Mutational analysis of a nanobody designed against ClpS

Target, the ATP-dependent Clp protease adapter protein ClpS: MHAHSQTRLTFNQDPPHEQEDGASGLAVEEAKPILQAPPMYKVVLFNDDYTPMDFVVEVLETFFSLNRELATKIMLTVHTEGRAVCGLFTRDIAETKATQVNQYARESQHPLLCEIEKDG

Starting nanobody (numbered sequentially, not by an antibody scheme): EVQLVESGGGLVQPGRSLTLSCAASGFDVYYYFIGWYRQAPGKQRELVAAIILDYIKYADSVKGRFTISRDNAKNSIYLQMNSLRPEDTALYYCARPKLLRGPGSADVWGQGTQVTVSS

The two are predicted to dock like this:
Amino acid sequence: MHAHSQTRLTFNQDPPHEQEDGASGLAVEEAKPILQAPPMYKVVLFNDDYTPMDFVVEVLETFFSLNRELATKIMLTVHTEGRAVCGLFTRDIAETKATQVNQYARESQHPLLCEIEKDG
Amino acid sequence: EVQLVESGGGLVQPGRSLTLSCAASGFDVYYYFIGWYRQAPGKQRELVAAIILDYIKYADSVKGRFTISRDNAKNSIYLQMNSLRPEDTALYYCARPKLLRGPGSADVWGQGTQVTVSS
Repeated sequence: MHAHSQTRLTFNQDPPHEQEDGASGLAVEEAKPILQAPPMYKVVLFNDDYTPMDFVVEVLETFFSLNRELATKIMLTVHTEGRAVCGLFTRDIAETKATQVNQYARESQHPLLCEIEKDG
Repeated sequence: EVQLVESGGGLVQPGRSLTLSCAASGFDVYYYFIGWYRQAPGKQRELVAAIILDYIKYADSVKGRFTISRDNAKNSIYLQMNSLRPEDTALYYCARPKLLRGPGSADVWGQGTQVTVSS
């Protein structure tokens, strides 16, 4: 189970509480931008014929904080479908996760590949 | 220490049934790909059936005749072999392969149990 993100932003429209005097009607105040949720990125693992199944499970548990059952299910999805989504994060976090996974795989002498993909 | 111990092999007549057992120790069979492999004289070892979580895979030659199952409480897997044929004669191994596909090696093999189907 990957953690469900609490990064969802509530859109708030700033009400125009203050009105400027005679010049205020002149200033078409630029409406404050409505904050949008940051774009999210999938972190994806890809199948290969050489990385042991146990290592993939270890990666999922370690870097995505998944419990063993969910990590094993995702590992099986990588094998059976060729790829699997490990989690959904903001761009900076997703990039960090992919970098950490790839570095750990290479240090462990496995060709496991992890990339990010924009969600949507 | 990780171990796999097979039992249940024997001599049976064609058309009869046999159940193989594989007792595992040192790891939880639920979380690992565990399977039955067989090697007939002069042939390469082949996968017969395997199980991990709720995923089960069978060789085409045994589909509909063989059933793999797991008992988590006994940390064991079983192979129910029905409608046995002479071509099922082989040394049957329980194993934990490192890879589901490709050039596989297992990190744990059992000793093997002989199944001979002959009239």

All structures and outcomes described here are computed predictions, and none has been tested experimentally.

Variant 1, Y30R+P97G+K98L+L99F, ranks far lower than the starting design, which remains the template (the best design so far, on which each variant is built). In the template, Y30 of CDR1 hydrogen-bonds to target E69. In CDR3, P97 grazes target M53, K98 forms a backbone hydrogen bond with that methionine, and L99 rests on target D49 and Y50. The variant cannot be placed reliably on ClpS, and the loss cannot be traced to any one mutation.

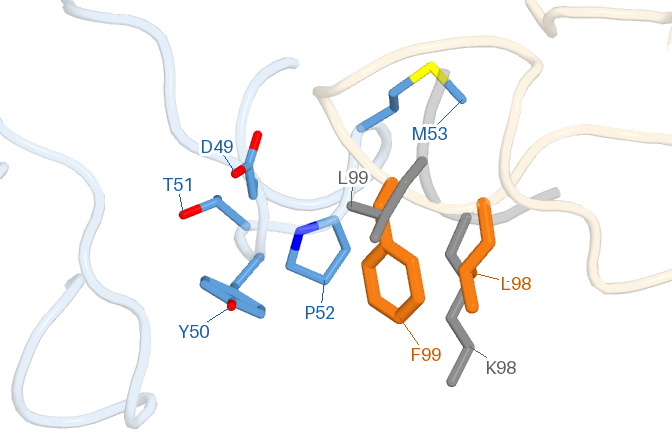
L99F and K98L beside target D49 to M53, with old side chains in gray, new ones in orange and target residues in blue. In every panel, a dashed line is a polar contact in that particular model; only those that persist from model to model count as bonds in the text.

Variant 2, P97S, comes out ahead in the prediction and becomes the template. Serine, like proline, only brushes target M53, so the differences lie elsewhere. Binder L53 gains contact with target L76, and binder D107 no longer sits near the like charge of target D54, although Y32 and L99 lose their packing on target D54 and D49, respectively. Removing the proline ring may let CDR3 settle with less charge repulsion.

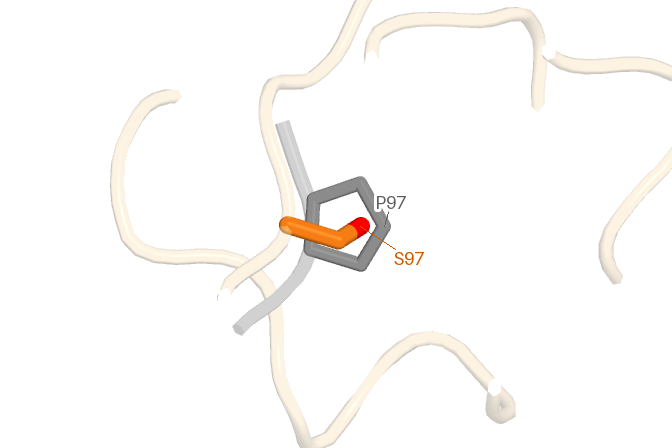
P97S in CDR3, with no target residue near enough to be drawn.

Variant 3, V29I+Y30E+L99H+S105N, is far less likely to bind, by the model, and has no dependable pose. Binder V29 and S105 make no lasting target contact in the template, while L99 lightly touches the target loop from D49 to M53. Y30E replaces a hydrogen-bond partner of target E69 with a negative charge, which could be repulsive, but its effect is not isolated.

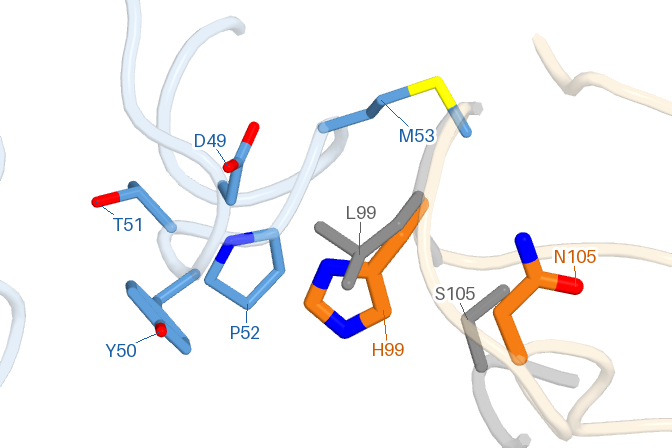
L99H and S105N, shown with target D49 to M53.

For variant 4, Y31W+F33L+Y55I+L99I, predicted binding is much weaker. Three aromatic contacts change at once: Y31 on target R68 and E69, F33 on target M53, and Y55 of CDR2 on target L76 and T80. Reshaping so much of the surface that meets the target helices may spoil the fit, though there is no trustworthy pose to confirm this.

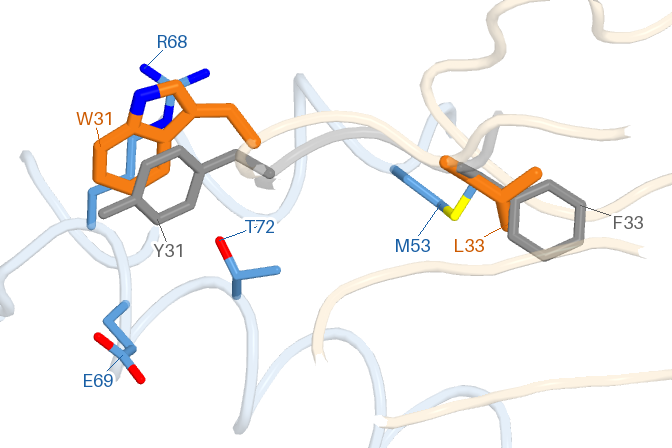
Y31W and F33L laid onto the template's pose, near target M53, R68, E69 and T72.

Variant 5, I34V+A106P, is superior by the score, and both mutations are carried forward. Neither the CDR1 nor the CDR3 position touches the target steadily, before or after. Elsewhere, binder Y32 switches its hydrogen bond from target R68 to D54 and packs there, and Y31 reaches target T72, while binder I52 and L53 let go of target T72 and L76, respectively. The benefit is presumably indirect, perhaps from a stiffer CDR3 or a slightly reseated CDR1.

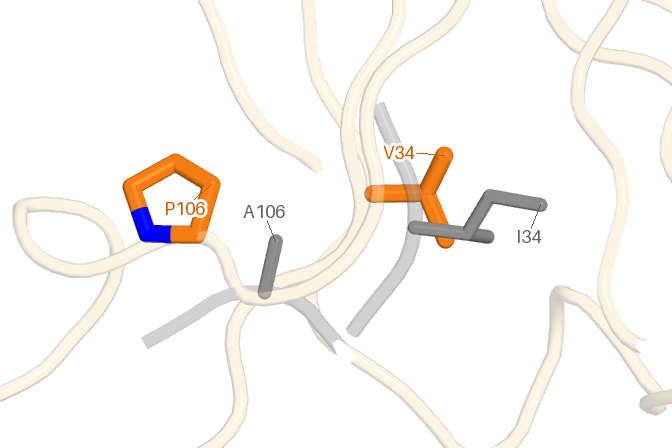
I34V and A106P, with no target residue within drawing range.

Variant 6, Y30R+F33Y+K98L+L99Y, comes out far behind in the prediction. R30 gives up the tyrosine's hold on target E69, and binder L100 loses its packing on target T51. Other contacts look favorable: Y33 keeps the phenylalanine's contacts with target M53, L76 and H79 and adds a hydrogen bond to H79, and Y99 lies against target Y50 and P52. L98 preserves the backbone bond to target M53. The contacts do not clearly account for so large a drop.

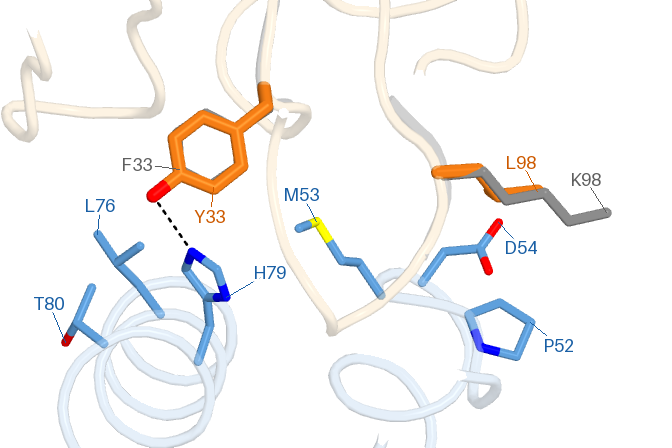
F33Y and K98L among target P52, M53, D54, L76, H79 and T80.

Variant 7, L99Y alone, ranks about level with the template and is not adopted. The aromatic ring packs against target Y50 and P52, where leucine only skims the loop, yet the closer contact brings no clear advantage. This suggests that the drop in variant 6 involves its other mutations.

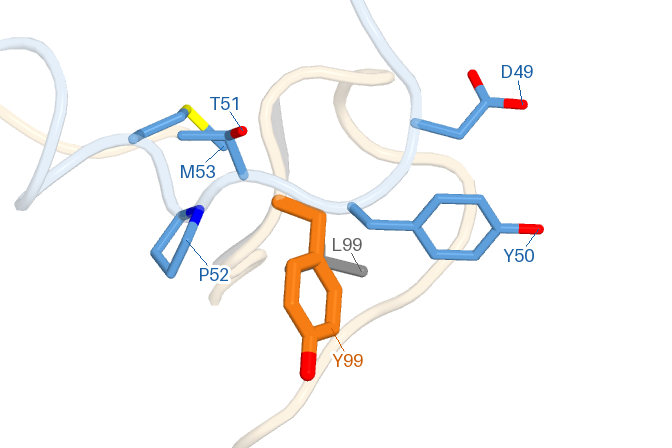
L99Y beside the target segment from D49 to M53.

Variant 8, L99Y+L100N+R101H+P103T, is far inferior by the score and yields no reliable complex. In the template, L100 sits in a largely hydrophobic pocket formed by target N47, T51, V56, M75 and V78, and its backbone hydrogen-bonds to target T51 and H79. Binder R101 leans on target D49, and P103 grazes target H79. A polar asparagine would probably suit that pocket poorly, although the neighboring CDR3 mutations may contribute.

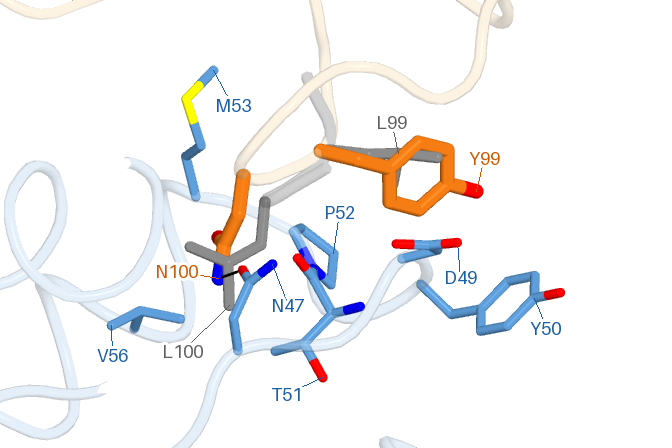
L100N and L99Y with target N47, D49 to M53 and V56.

With L100W alone, variant 9 is much less likely to bind, by the model. No convincing pose remains to replace the one in which leucine occupies the pocket near target V56, M75 and V78. A likely reading is that the indole is too bulky for the leucine's site and, with the rest of this template unchanged, has no good alternative.

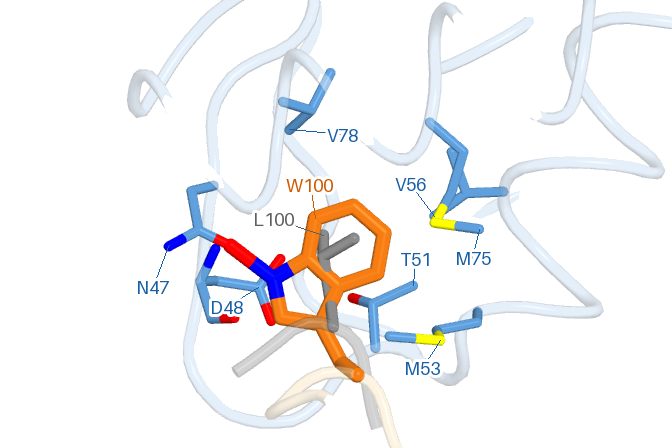
L100W with target N47, D48, T51, M53, V56, M75 and V78.

Variant 10, F33Y+G102R, ranks far lower, and its placement on ClpS is uncertain. Both original residues face target M53 and H79: F33 packs against them and target L76, while G102 makes only glancing contact. Adding a hydroxyl and a long, charged side chain may crowd this shared patch, and losing glycine may also restrict the CDR3 backbone.

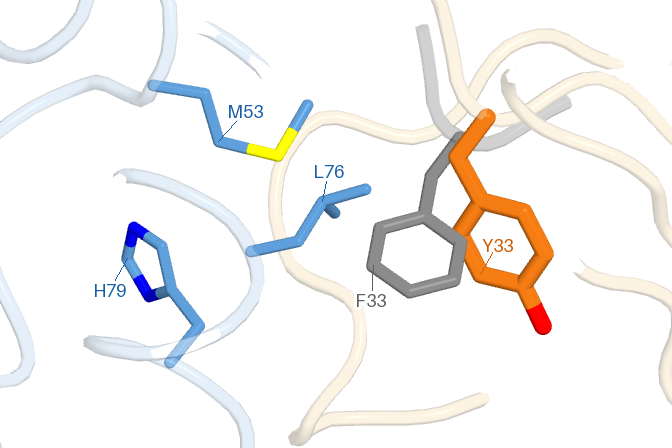
F33Y facing target M53, L76 and H79.

Predicted binding of variant 11, Y55L+K98F, is far weaker. The template's Y55 covers target L76 and T80, and its K98 lies along target P52 while bonding to the M53 backbone. Leucine may cover the helix less well, or a rigid ring may fit worse than the flexible lysine. Without a credible pose or separate mutations, these possibilities cannot be distinguished.

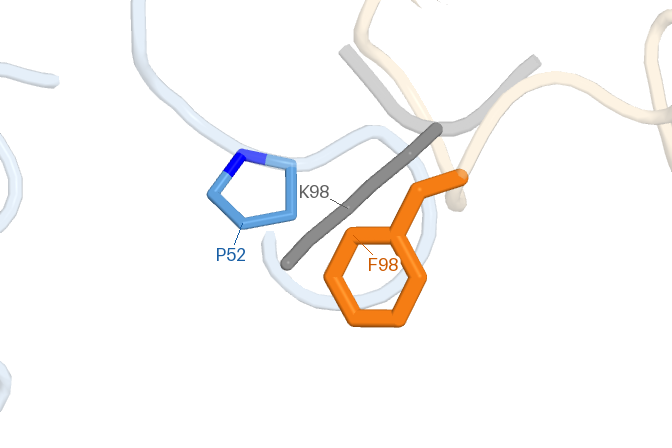
K98F laid onto the template's pose, next to target P52.

Variant 12, Y30R+S97K+L100I+R101N, falls far behind in the prediction. I100 rests on target M53 and H79, without the leucine's pocket contacts or backbone hydrogen bonds, and N101 bonds to target H79 where arginine lay against D49. K97 still only brushes target M53. In CDR1, R30 loses target E69, Y32 loses target D54 and F33 loses target L76. New packing by binder I52, L53 and P103 on target T72, L76 and Y50, respectively, apparently does not compensate.

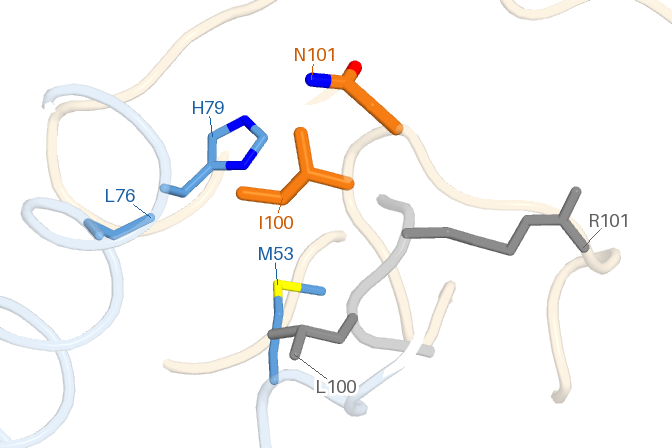
L100I and R101N near target M53, L76 and H79, with the template laid onto the variant's pose.

Variant 13, F33L+L53V, ranks lower than the template. V53 in CDR2 retains the leucine's contacts with target T72 and K73, but L33 reaches only target M53 and no longer L76 or H79. Binder I52 gains target T72, while Y31 loses it, Y32 loses its hydrogen bond to target D54, and Y55 leaves target L76. Thinner coverage of target L76 and H79 is a plausible cause, though neither mutation is tested alone.

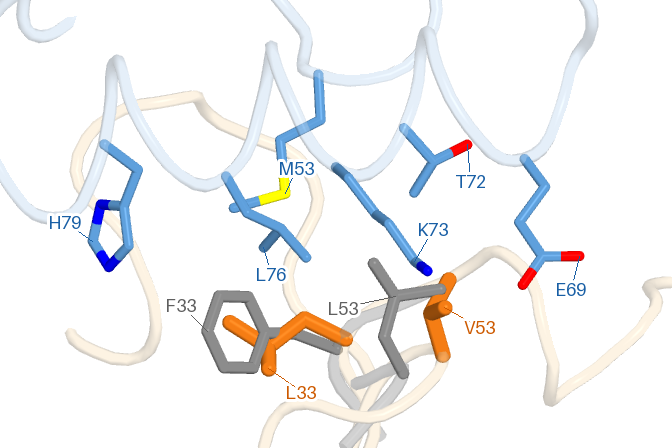
L53V and F33L with target M53, E69, T72, K73, L76 and H79.

Variant 14, F33Y alone, is far inferior by the score. One hydroxyl, added to the ring that meets target M53, L76 and H79, is enough to leave the complex poorly defined. Burying a polar group there may be costly, even when it finds a hydrogen bond as in variant 6. This mutation could therefore explain much of the loss in variants 6 and 10.

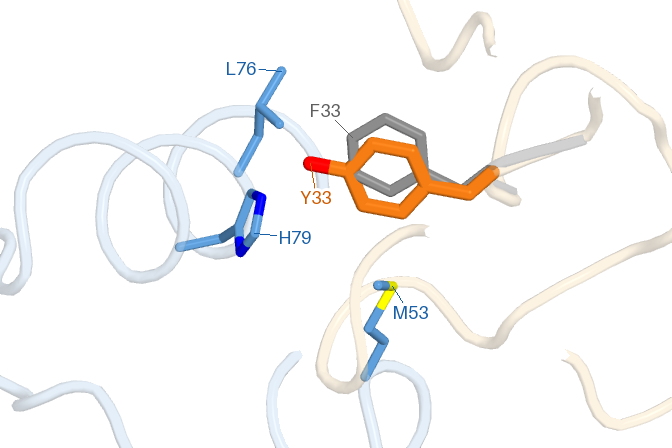
F33Y laid onto the template's pose, beside target M53, L76 and H79.

Variant 15, Y31R, is far less likely to bind, by the model, and finds no settled pose. The template's Y31 lies across target R68, E69 and T72. Arginine could in principle pair with E69, but it would also bring a positive charge close to R68 and remove the aromatic ring, which this helical patch seems to prefer.

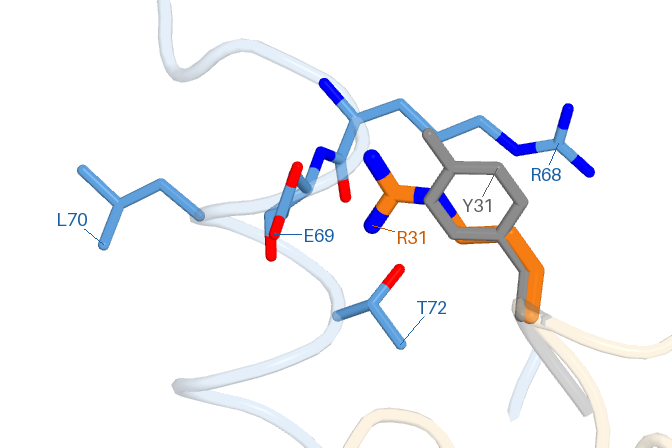
Y31R laid onto the template's pose, with target R68, E69, L70 and T72.

Variant 16, Y30R+F33L+L99Y+L100W, comes out ahead in the prediction and becomes the template. W100 does not take over the leucine's pocket or backbone bonds, and instead spreads over target M53, L76, H79 and T80. L33 keeps only target M53, vacating L76 and H79. The smaller residue at binder position 33 thus appears to make room for the indole, which would explain why L100W fares so differently alone, although no variant isolates the pair. Y99 packs against target Y50, T51 and P52, R101 gains a salt bridge to target D49, and binder I52 regains target T72. The improvement comes even though R30 loses target E69, Y32 loses target D54 and Y55 loses target L76.

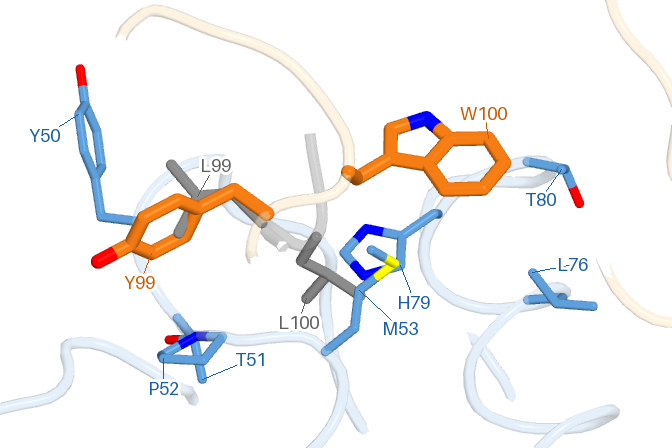
L100W and L99Y with target Y50 to M53, L76, H79 and T80.

The best design overall is variant 16, which carries Y30R+F33L+I34V+P97S+L99Y+L100W+A106P relative to the start. It ranks far higher than the starting nanobody, and its interface is predicted with confidence.

Final sequence: EVQLVESGGGLVQPGRSLTLSCAASGFDVRYYLVGWYRQAPGKQRELVAAIILDYIKYADSVKGRFTISRDNAKNSIYLQMNSLRPEDTALYYCARSKYWRGPGSPDVWGQGTQVTVSS

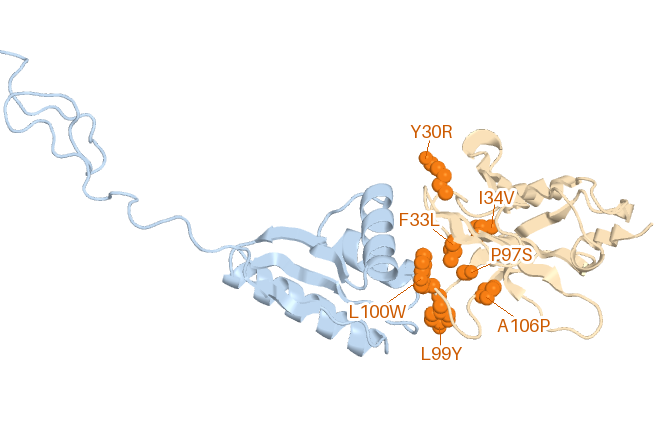
The whole final complex, with ClpS in pale blue, the nanobody in pale orange and the side chains that differ from the start as orange spheres.

Taken together, the predictions favor a binder that covers target M53, L76 and H79 with hydrophobic side chains of complementary size. At binder positions 33 and 100, this means either phenylalanine with a pocket-filling leucine or, in the highest-ranked design, leucine with tryptophan. Along the target helix, they favor keeping an aromatic Y31 against target R68 and E69, aliphatic I52 and L53 over target T72, K73 and L76, and Y55 on target T80. At the target loop, K98 supplies a backbone bond to target M53, position 99 accepts leucine or tyrosine, and a positive R101 complements target D49. P97S and the I34V+A106P pair help with little or no direct contact, whereas the hydrogen bond from binder position 30 to target E69 is dispensable in the final context.

The predictions disfavor tyrosine at binder position 33, arginine at 31, and tryptophan at 100 while F33 is still in place. Asparagine or isoleucine at 100 and hydrophobic replacements for K98 also warrant caution, although they appear only alongside other mutations.